Client: Which surface of the target, a thioredoxin from Mortierellaceae, does this 74-residue minibinder cover?

Target sequence: MSPARSFQSSARFLNGQVHDASDDTFQKLISVKETVIVDFHANWCRPCHMLDPIIRDAVKSTSGTTLVRVDVDECPKTAAKYSIASIPAVFALKNGDVAGKFVGALPKNAVKEFVESHATKA

Starting binder: SFFLRYVRNASDEDFRELMELLLENVFPGDPYFADYIRRELSRKSVDFEKIKRAVRIWFRSNPEIFRRFFGNDQ

Computed backbone of the complex, before any changes:
Amino acid sequence: MSPARSFQSSARFLNGQVHDASDDTFQKLISVKETVIVDFHANWCRPCHMLDPIIRDAVKSTSGTTLVRVDVDECPKTAAKYSIASIPAVFALKNGDVAGKFVGALPKNAVKEFVESHATKA
Amino acid sequence: SFFLRYVRNASDEDFRELMELLLENVFPGDPYFADYIRRELSRKSVDFEKIKRAVRIWFRSNPEIFRRFFGNDQ
Repeated sequence: MSPARSFQSSARFLNGQVHDASDDTFQKLISVKETVIVDFHANWCRPCHMLDPIIRDAVKSTSGTTLVRVDVDECPKTAAKYSIASIPAVFALKNGDVAGKFVGALPKNAVKEFVESHATKA
Repeated sequence: SFFLRYVRNASDEDFRELMELLLENVFPGDPYFADYIRRELSRKSVDFEKIKRAVRIWFRSNPEIFRRFFGNDQ
């Protein structure tokens, strides 16, 4: 067995990670140096389902970002902390602080711009 | 808004009655949400606070529907 061809560590695999949060894990998931895109959603929310693949693709294609998904039915404390009144709601968190947000579904190009404009740069 | 405060504060019995009314008159416009409400209310152990939060968020996420049925009562 020879890992020599894959000696490049996972250093180039720093973005695009997707996590499903709970109220207990949320704080740890946002305590990273990369910009965290947070997607507040629910299973009954049809616009949330349409937005999900768009956000996933934008984060996977944008270095310096990760994705944390928060189900408002399962994470009432986190939803309350961010005063979530309507969904979908998407936040960009940098160093634990809200750097930007949008509410409602947006077209693919607008979502990509939102994610790219907030990405952490090297 | 008065209606959303009523949803938050209703007893379990009053809330079930309200959901029955909304399932007949309002929620048919969103079959996915209607199915969610029916499913959750039919569970052996109903989490009313979870459903109440979902209803409040749903109305806020559908302001045109809210205005149609409740006017400008946020």

Consultant: A patch made mostly of loops, comprising target W44, V72 to E74 and I84 to I87, plus R46 and P76 from helices. All structures and binding changes here are computed, and none is measured.

Client: The starting design is the current lead, and it has no reliable pose from which to read contacts. What is expected from F33Y in helix 3 with R60Q in helix 4?

Consultant: Binding is likely impaired. The mutant gains a ring hydroxyl and loses a positive charge, but it has no reliable pose either, so the cause is unclear.

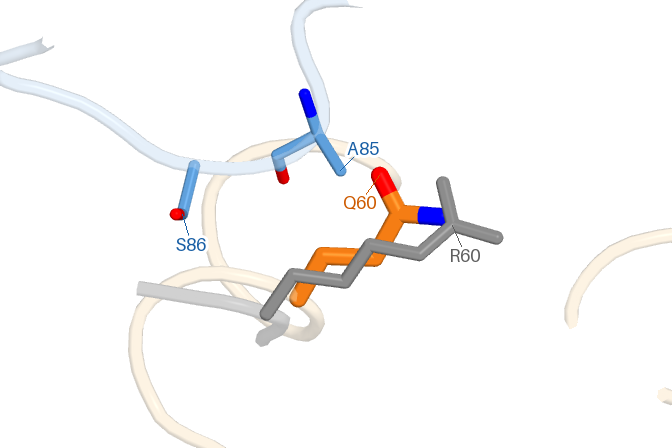
Binder R60Q is shown with the old side chain gray, the new one orange, and target A85 and S86 blue. Only one of the repeated predictions is pictured each time, with dashes for its possible hydrogen bonds; only those that persist from model to model count as bonds in the text.

Client: If K50F and R60N are made, both in helix 4, would you call the result stronger or weaker?

Consultant: Weaker, by prediction, and still without a settled pose. Removing two positive charges might matter at a site containing the acidic target D73 and E74, but that is conjecture.

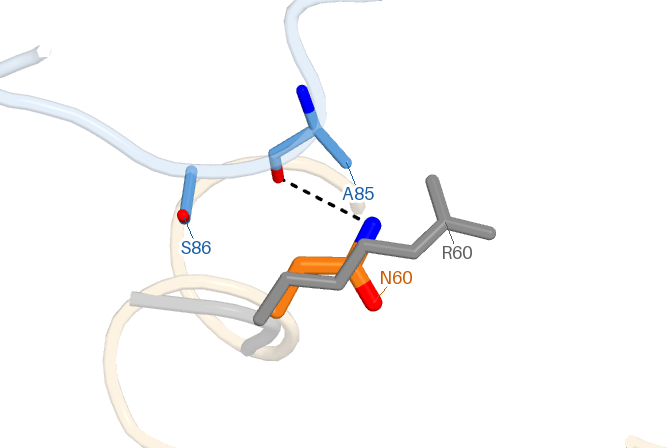
Binder R60N is shown with target A85 and S86.

Client: Take Y32F in helix 3 with S45G in a loop. Is that mutant tighter or looser than the current lead?

Consultant: It is modelled as looser. One substitution removes a hydroxyl and the other frees the backbone, but there are no dependable contacts to explain the decline.

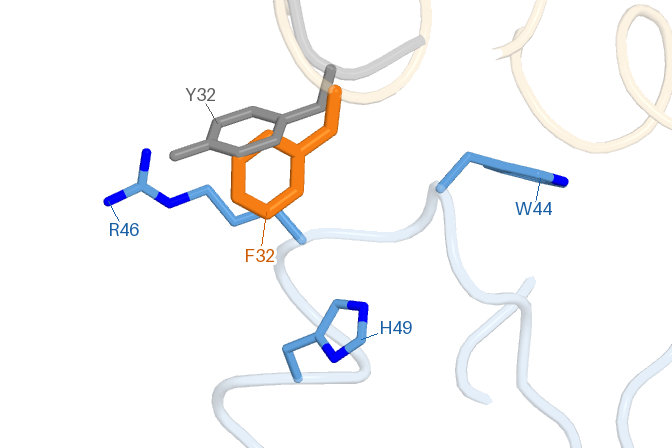
Binder Y32F appears with target W44, R46 and H49.

Client: Is Y32W, paired with R53T in helix 4, a stronger or weaker binder?

Consultant: Weaker, the prediction says. The placement stays uncertain, and the effect of the larger ring cannot be separated from that of losing the arginine.

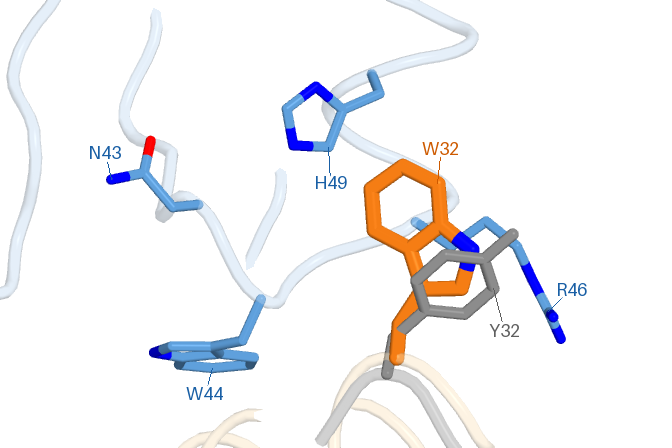
Binder Y32W is drawn with target N43, W44, R46 and H49.

Client: Does Y32D alone undermine the current lead?

Consultant: Yes, predicted binding falls. Trading an aromatic ring for a small acid may remove useful packing surface, though no trustworthy pose supports that explanation.

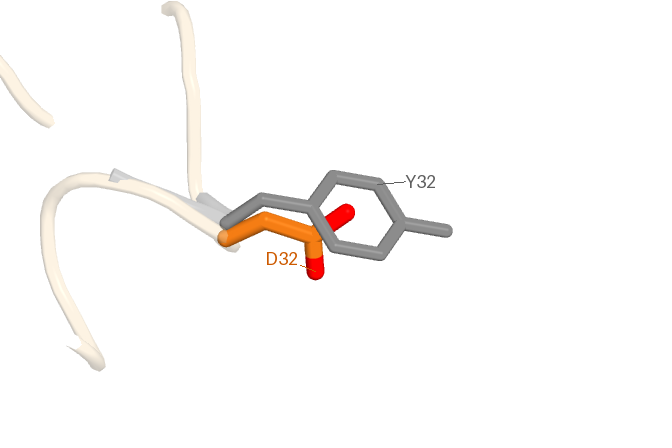
Binder Y32D is shown with the old binder laid onto the new pose and no target residue close enough to draw.

Client: True or false: R60E with S61A, neighbours in helix 4, would cost some binding.

Consultant: False; binding is expected to stay about the same, despite a reversed charge and a lost hydroxyl. Neither design docks convincingly, so this says little about those positions in a formed interface. The starting design remains the current lead.

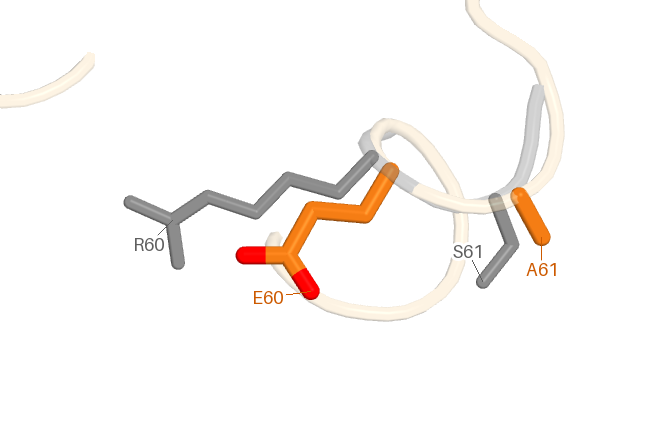
Binder S61A and R60E are shown with the old binder laid onto the new pose and no target residue in range.

Client: What is the expected outcome of F69H, in helix 5?

Consultant: Likely comparable to the current lead. The smaller, more polar ring leaves the pose unresolved, and the mutant is not adopted.

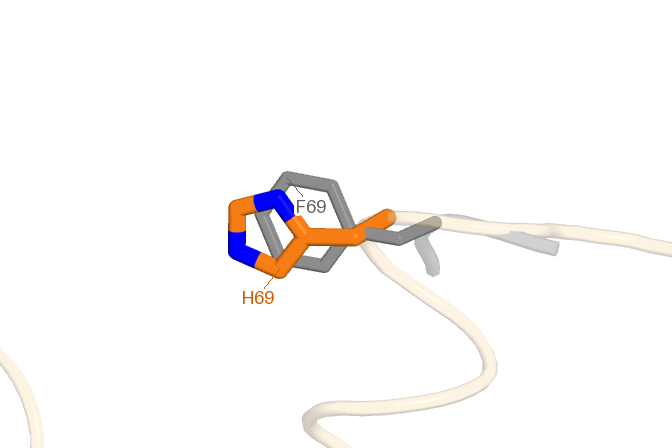
Binder F69H appears with no target residue near enough to draw.

Client: Would you call I57M with W58L, both in helix 4, stronger or weaker?

Consultant: Weaker, as computed. A branched side chain becomes flexible and a broad ring gives way to leucine. Shape may matter as well as hydrophobicity, but there is no firm pose to check.

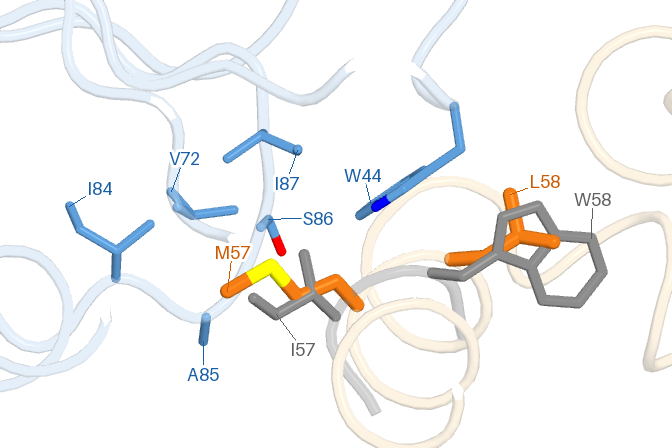
Binder I57M and W58L are shown with target W44, V72, I84, A85, S86 and I87.

Client: Is Y36F in helix 3, combined with F69H, tighter or looser than the current lead?

Consultant: Tighter, by prediction, and now there is a credible pose. Binder F36 rests against target W44 and D73, while H69 makes no lasting contact with the target. Since F69H alone changes little, Y36F probably drives the gain, perhaps because a ring without a hydroxyl is easier to bury beside tryptophan. Both substitutions carry forward into the current lead.

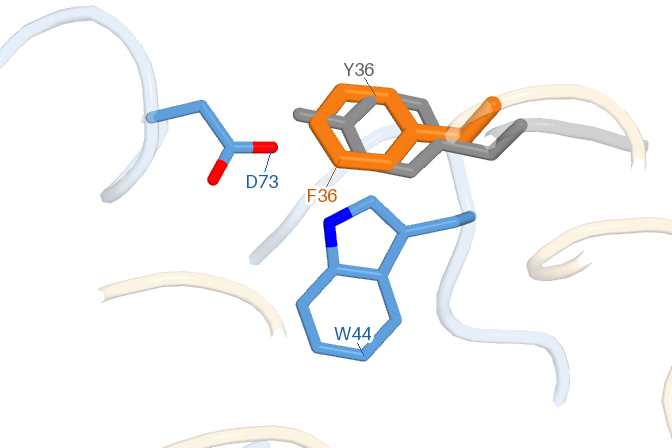
Binder Y36F is shown with target W44 and D73.

Client: Besides those F36 contacts, binder S61 now lies against target S86 and hydrogen-bonds to the backbone of target I87. Is F36H with S61N stronger or weaker?

Consultant: Far weaker in the prediction, and the pose becomes unreliable again. Histidine puts polarity back at position 36, and asparagine may be too long to reproduce serine's hydrogen bond. Either could be responsible.

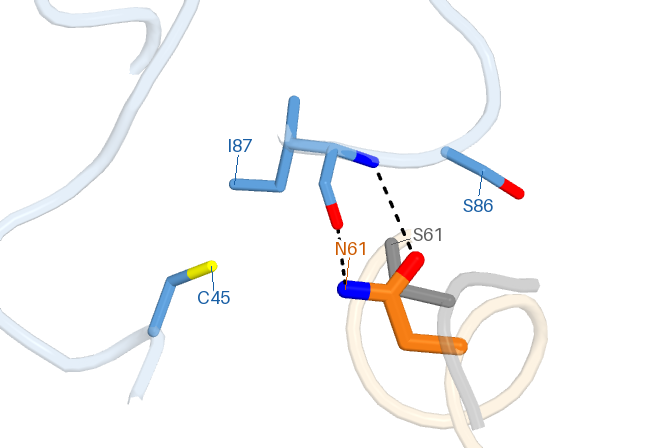
Binder S61N appears with target C45, S86 and I87.

Client: Binder L21 and E24, in helix 2, have no consistent contact with the target. Does L21V with E24R undermine what the current lead does well?

Consultant: No, it is predicted to build on it, and this mutant becomes the current lead. Neither new residue holds a target contact, so contacts don't explain the gain. Altered charge or packing within the binder might, and neither substitution can take sole credit.

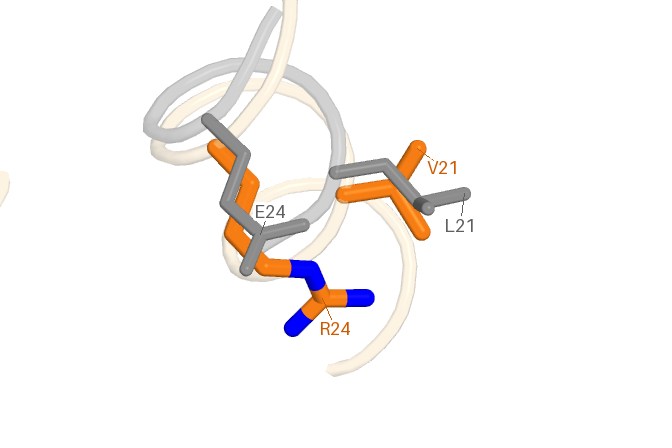
Binder L21V and E24R are shown with no target residue within drawing distance.

Client: Binder R53 leans on target P76, and binder W58 on target W44. True or false: R53V with W58I would cost binding.

Consultant: True; the predicted loss is large, and no dependable pose remains. Both replacements are shorter and branch near the backbone, so they may fail to reach their partners or may suit the helix less well.

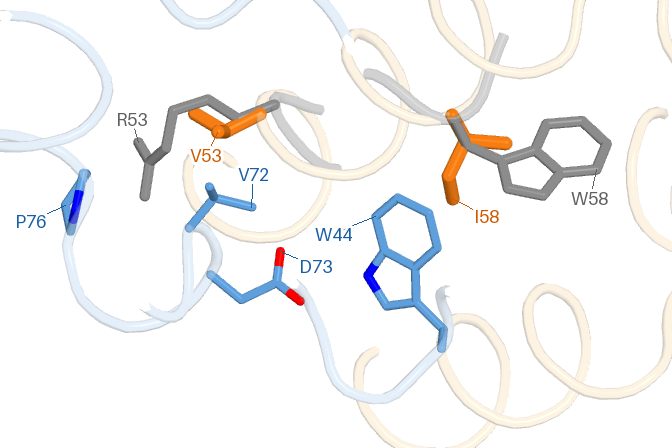
Binder R53V and W58I, laid onto the earlier design's pose, are shown with target W44, V72, D73 and P76.

Client: Binder E17, in helix 2, makes no persistent target contact. What is expected of E17R?

Consultant: Binding is likely much improved, and E17R joins the current lead. The arginine makes no persistent contact either, so the reason is uncertain. A more positive binder may better complement target D73 and E74 from a distance, or the substitution may steady the binder's own fold.

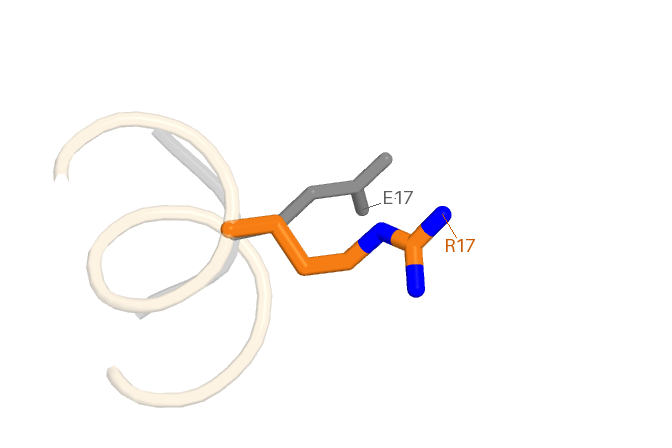
Binder E17R appears with no target residue close enough to include.

Client: Binder R60 sits against target A85, while binder S61 meets target S86 and bonds to the I87 backbone. Would R60F with S61L be stronger or weaker?

Consultant: Much weaker, as modelled. Binder F60 touches target S86, and binder L61 touches target W44 and I87, but the hydrogen bond is gone. Binder I57 also loses its contact with target V72. Leucine's side chain cannot hydrogen-bond, and the new bulk may displace the helix, though the pair cannot be disentangled.

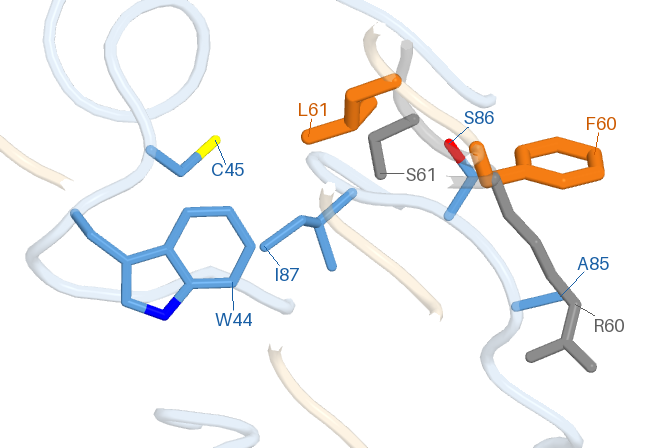
Binder S61L and R60F are drawn with target W44, C45, A85, S86 and I87.

Client: Binder F33 presses against target W44, and binder R60 against target A85. Is F33L with R60I tighter or looser?

Consultant: It is computed to be far looser. Each new residue keeps the same partner, so the contacts alone don't account for it. Leucine may cover the tryptophan less well than a flat ring, or arginine's length and charge may be missed.

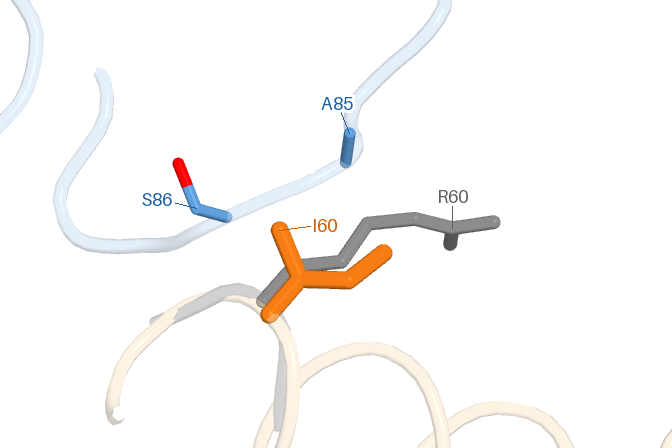
Binder R60I is shown with target A85 and S86.

Client: Return to binder R53 and W58, on target P76 and W44 respectively. Is R53L with W58M stronger or weaker than the current lead?

Consultant: Far weaker, by prediction. Binder M58 still meets target W44, but binder L53 only grazes target V72 and P76. Leucine probably lacks arginine's reach, and methionine offers less flat surface than tryptophan.

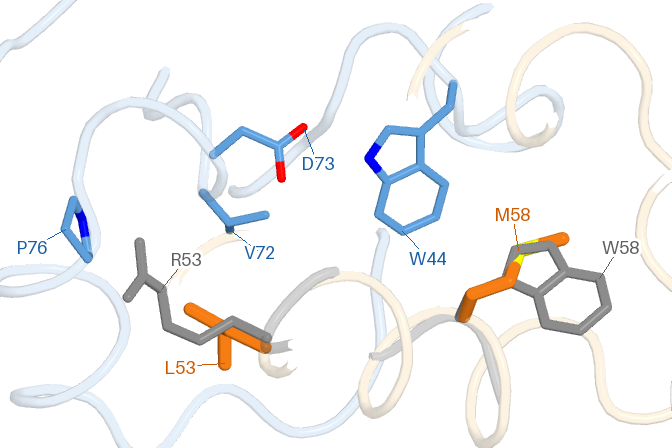
Binder R53L and W58M appear with target W44, V72, D73 and P76.

Client: Does R53M alone, replacing the arginine that rests on target P76, undermine the current lead?

Consultant: Yes, expected binding drops sharply. Binder M53 merely brushes target V72, P76 and A79. This isolates position 53 and suggests that arginine's reach, its charge or both matter. The mutants carrying threonine, valine or leucine there fit that reading, although each has a second substitution.

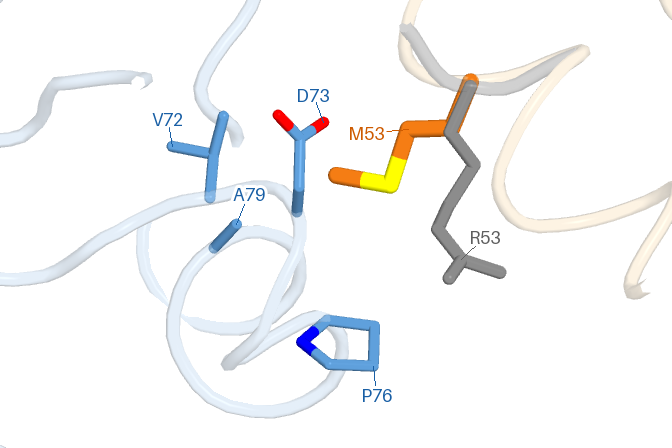
Binder R53M is shown with target V72, D73, P76 and A79.

Client: Which design comes out best overall?

Consultant: The one carrying E17R, L21V, E24R, Y36F and F69H. It is predicted to bind far better than the start, with a confidently modelled interface.

Its sequence: SFFLRYVRNASDEDFRRLMEVLLRNVFPGDPYFADFIRRELSRKSVDFEKIKRAVRIWFRSNPEIFRRHFGNDQ

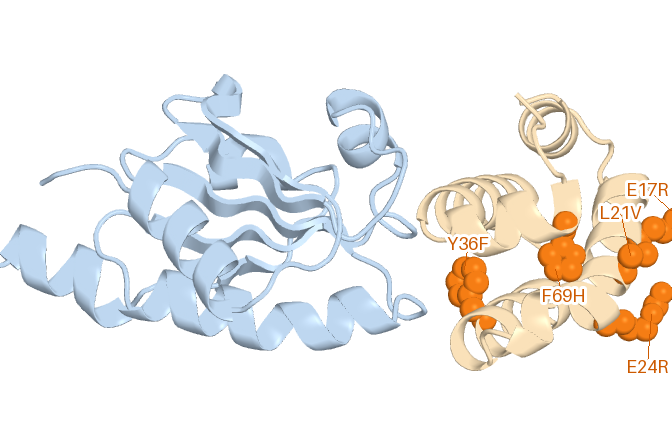
The whole final complex is shown with the target pale blue, the binder pale orange, and side chains that differ from the start as orange spheres.

Client: So what does this target want from a binder?

Consultant: The predictions favor aromatic rings around target W44, supplied by binder Y32, F33, F36 and W58. Binder Y32 also reaches target R46, and binder F36 reaches target D73. At position 36, phenylalanine appears preferable to a more polar ring.

Along helix 4, they favor keeping the branched, hydrophobic binder I57, which nestles among target W44, V72 and A85 to I87, and the small binder S61, which hydrogen-bonds to the target's I87 backbone. Long, positive side chains complete the interface: binder K50 lies against target D73 and forms a salt bridge with target E74, binder R53 covers target P76, and binder R60 meets target A85. The case for R53 is clearest, because the others change only in pairs. Away from the contacts, the predictions favor arginine over glutamate at binder position 17, and possibly at 24.

They argue against replacing binder R53 with a neutral residue or Y32 with an acid. On the less direct evidence of paired substitutions, they also discourage trading the rings at binder positions 33 and 58 for nonaromatic chains, or crowding positions 60 and 61 with bulky hydrophobic ones.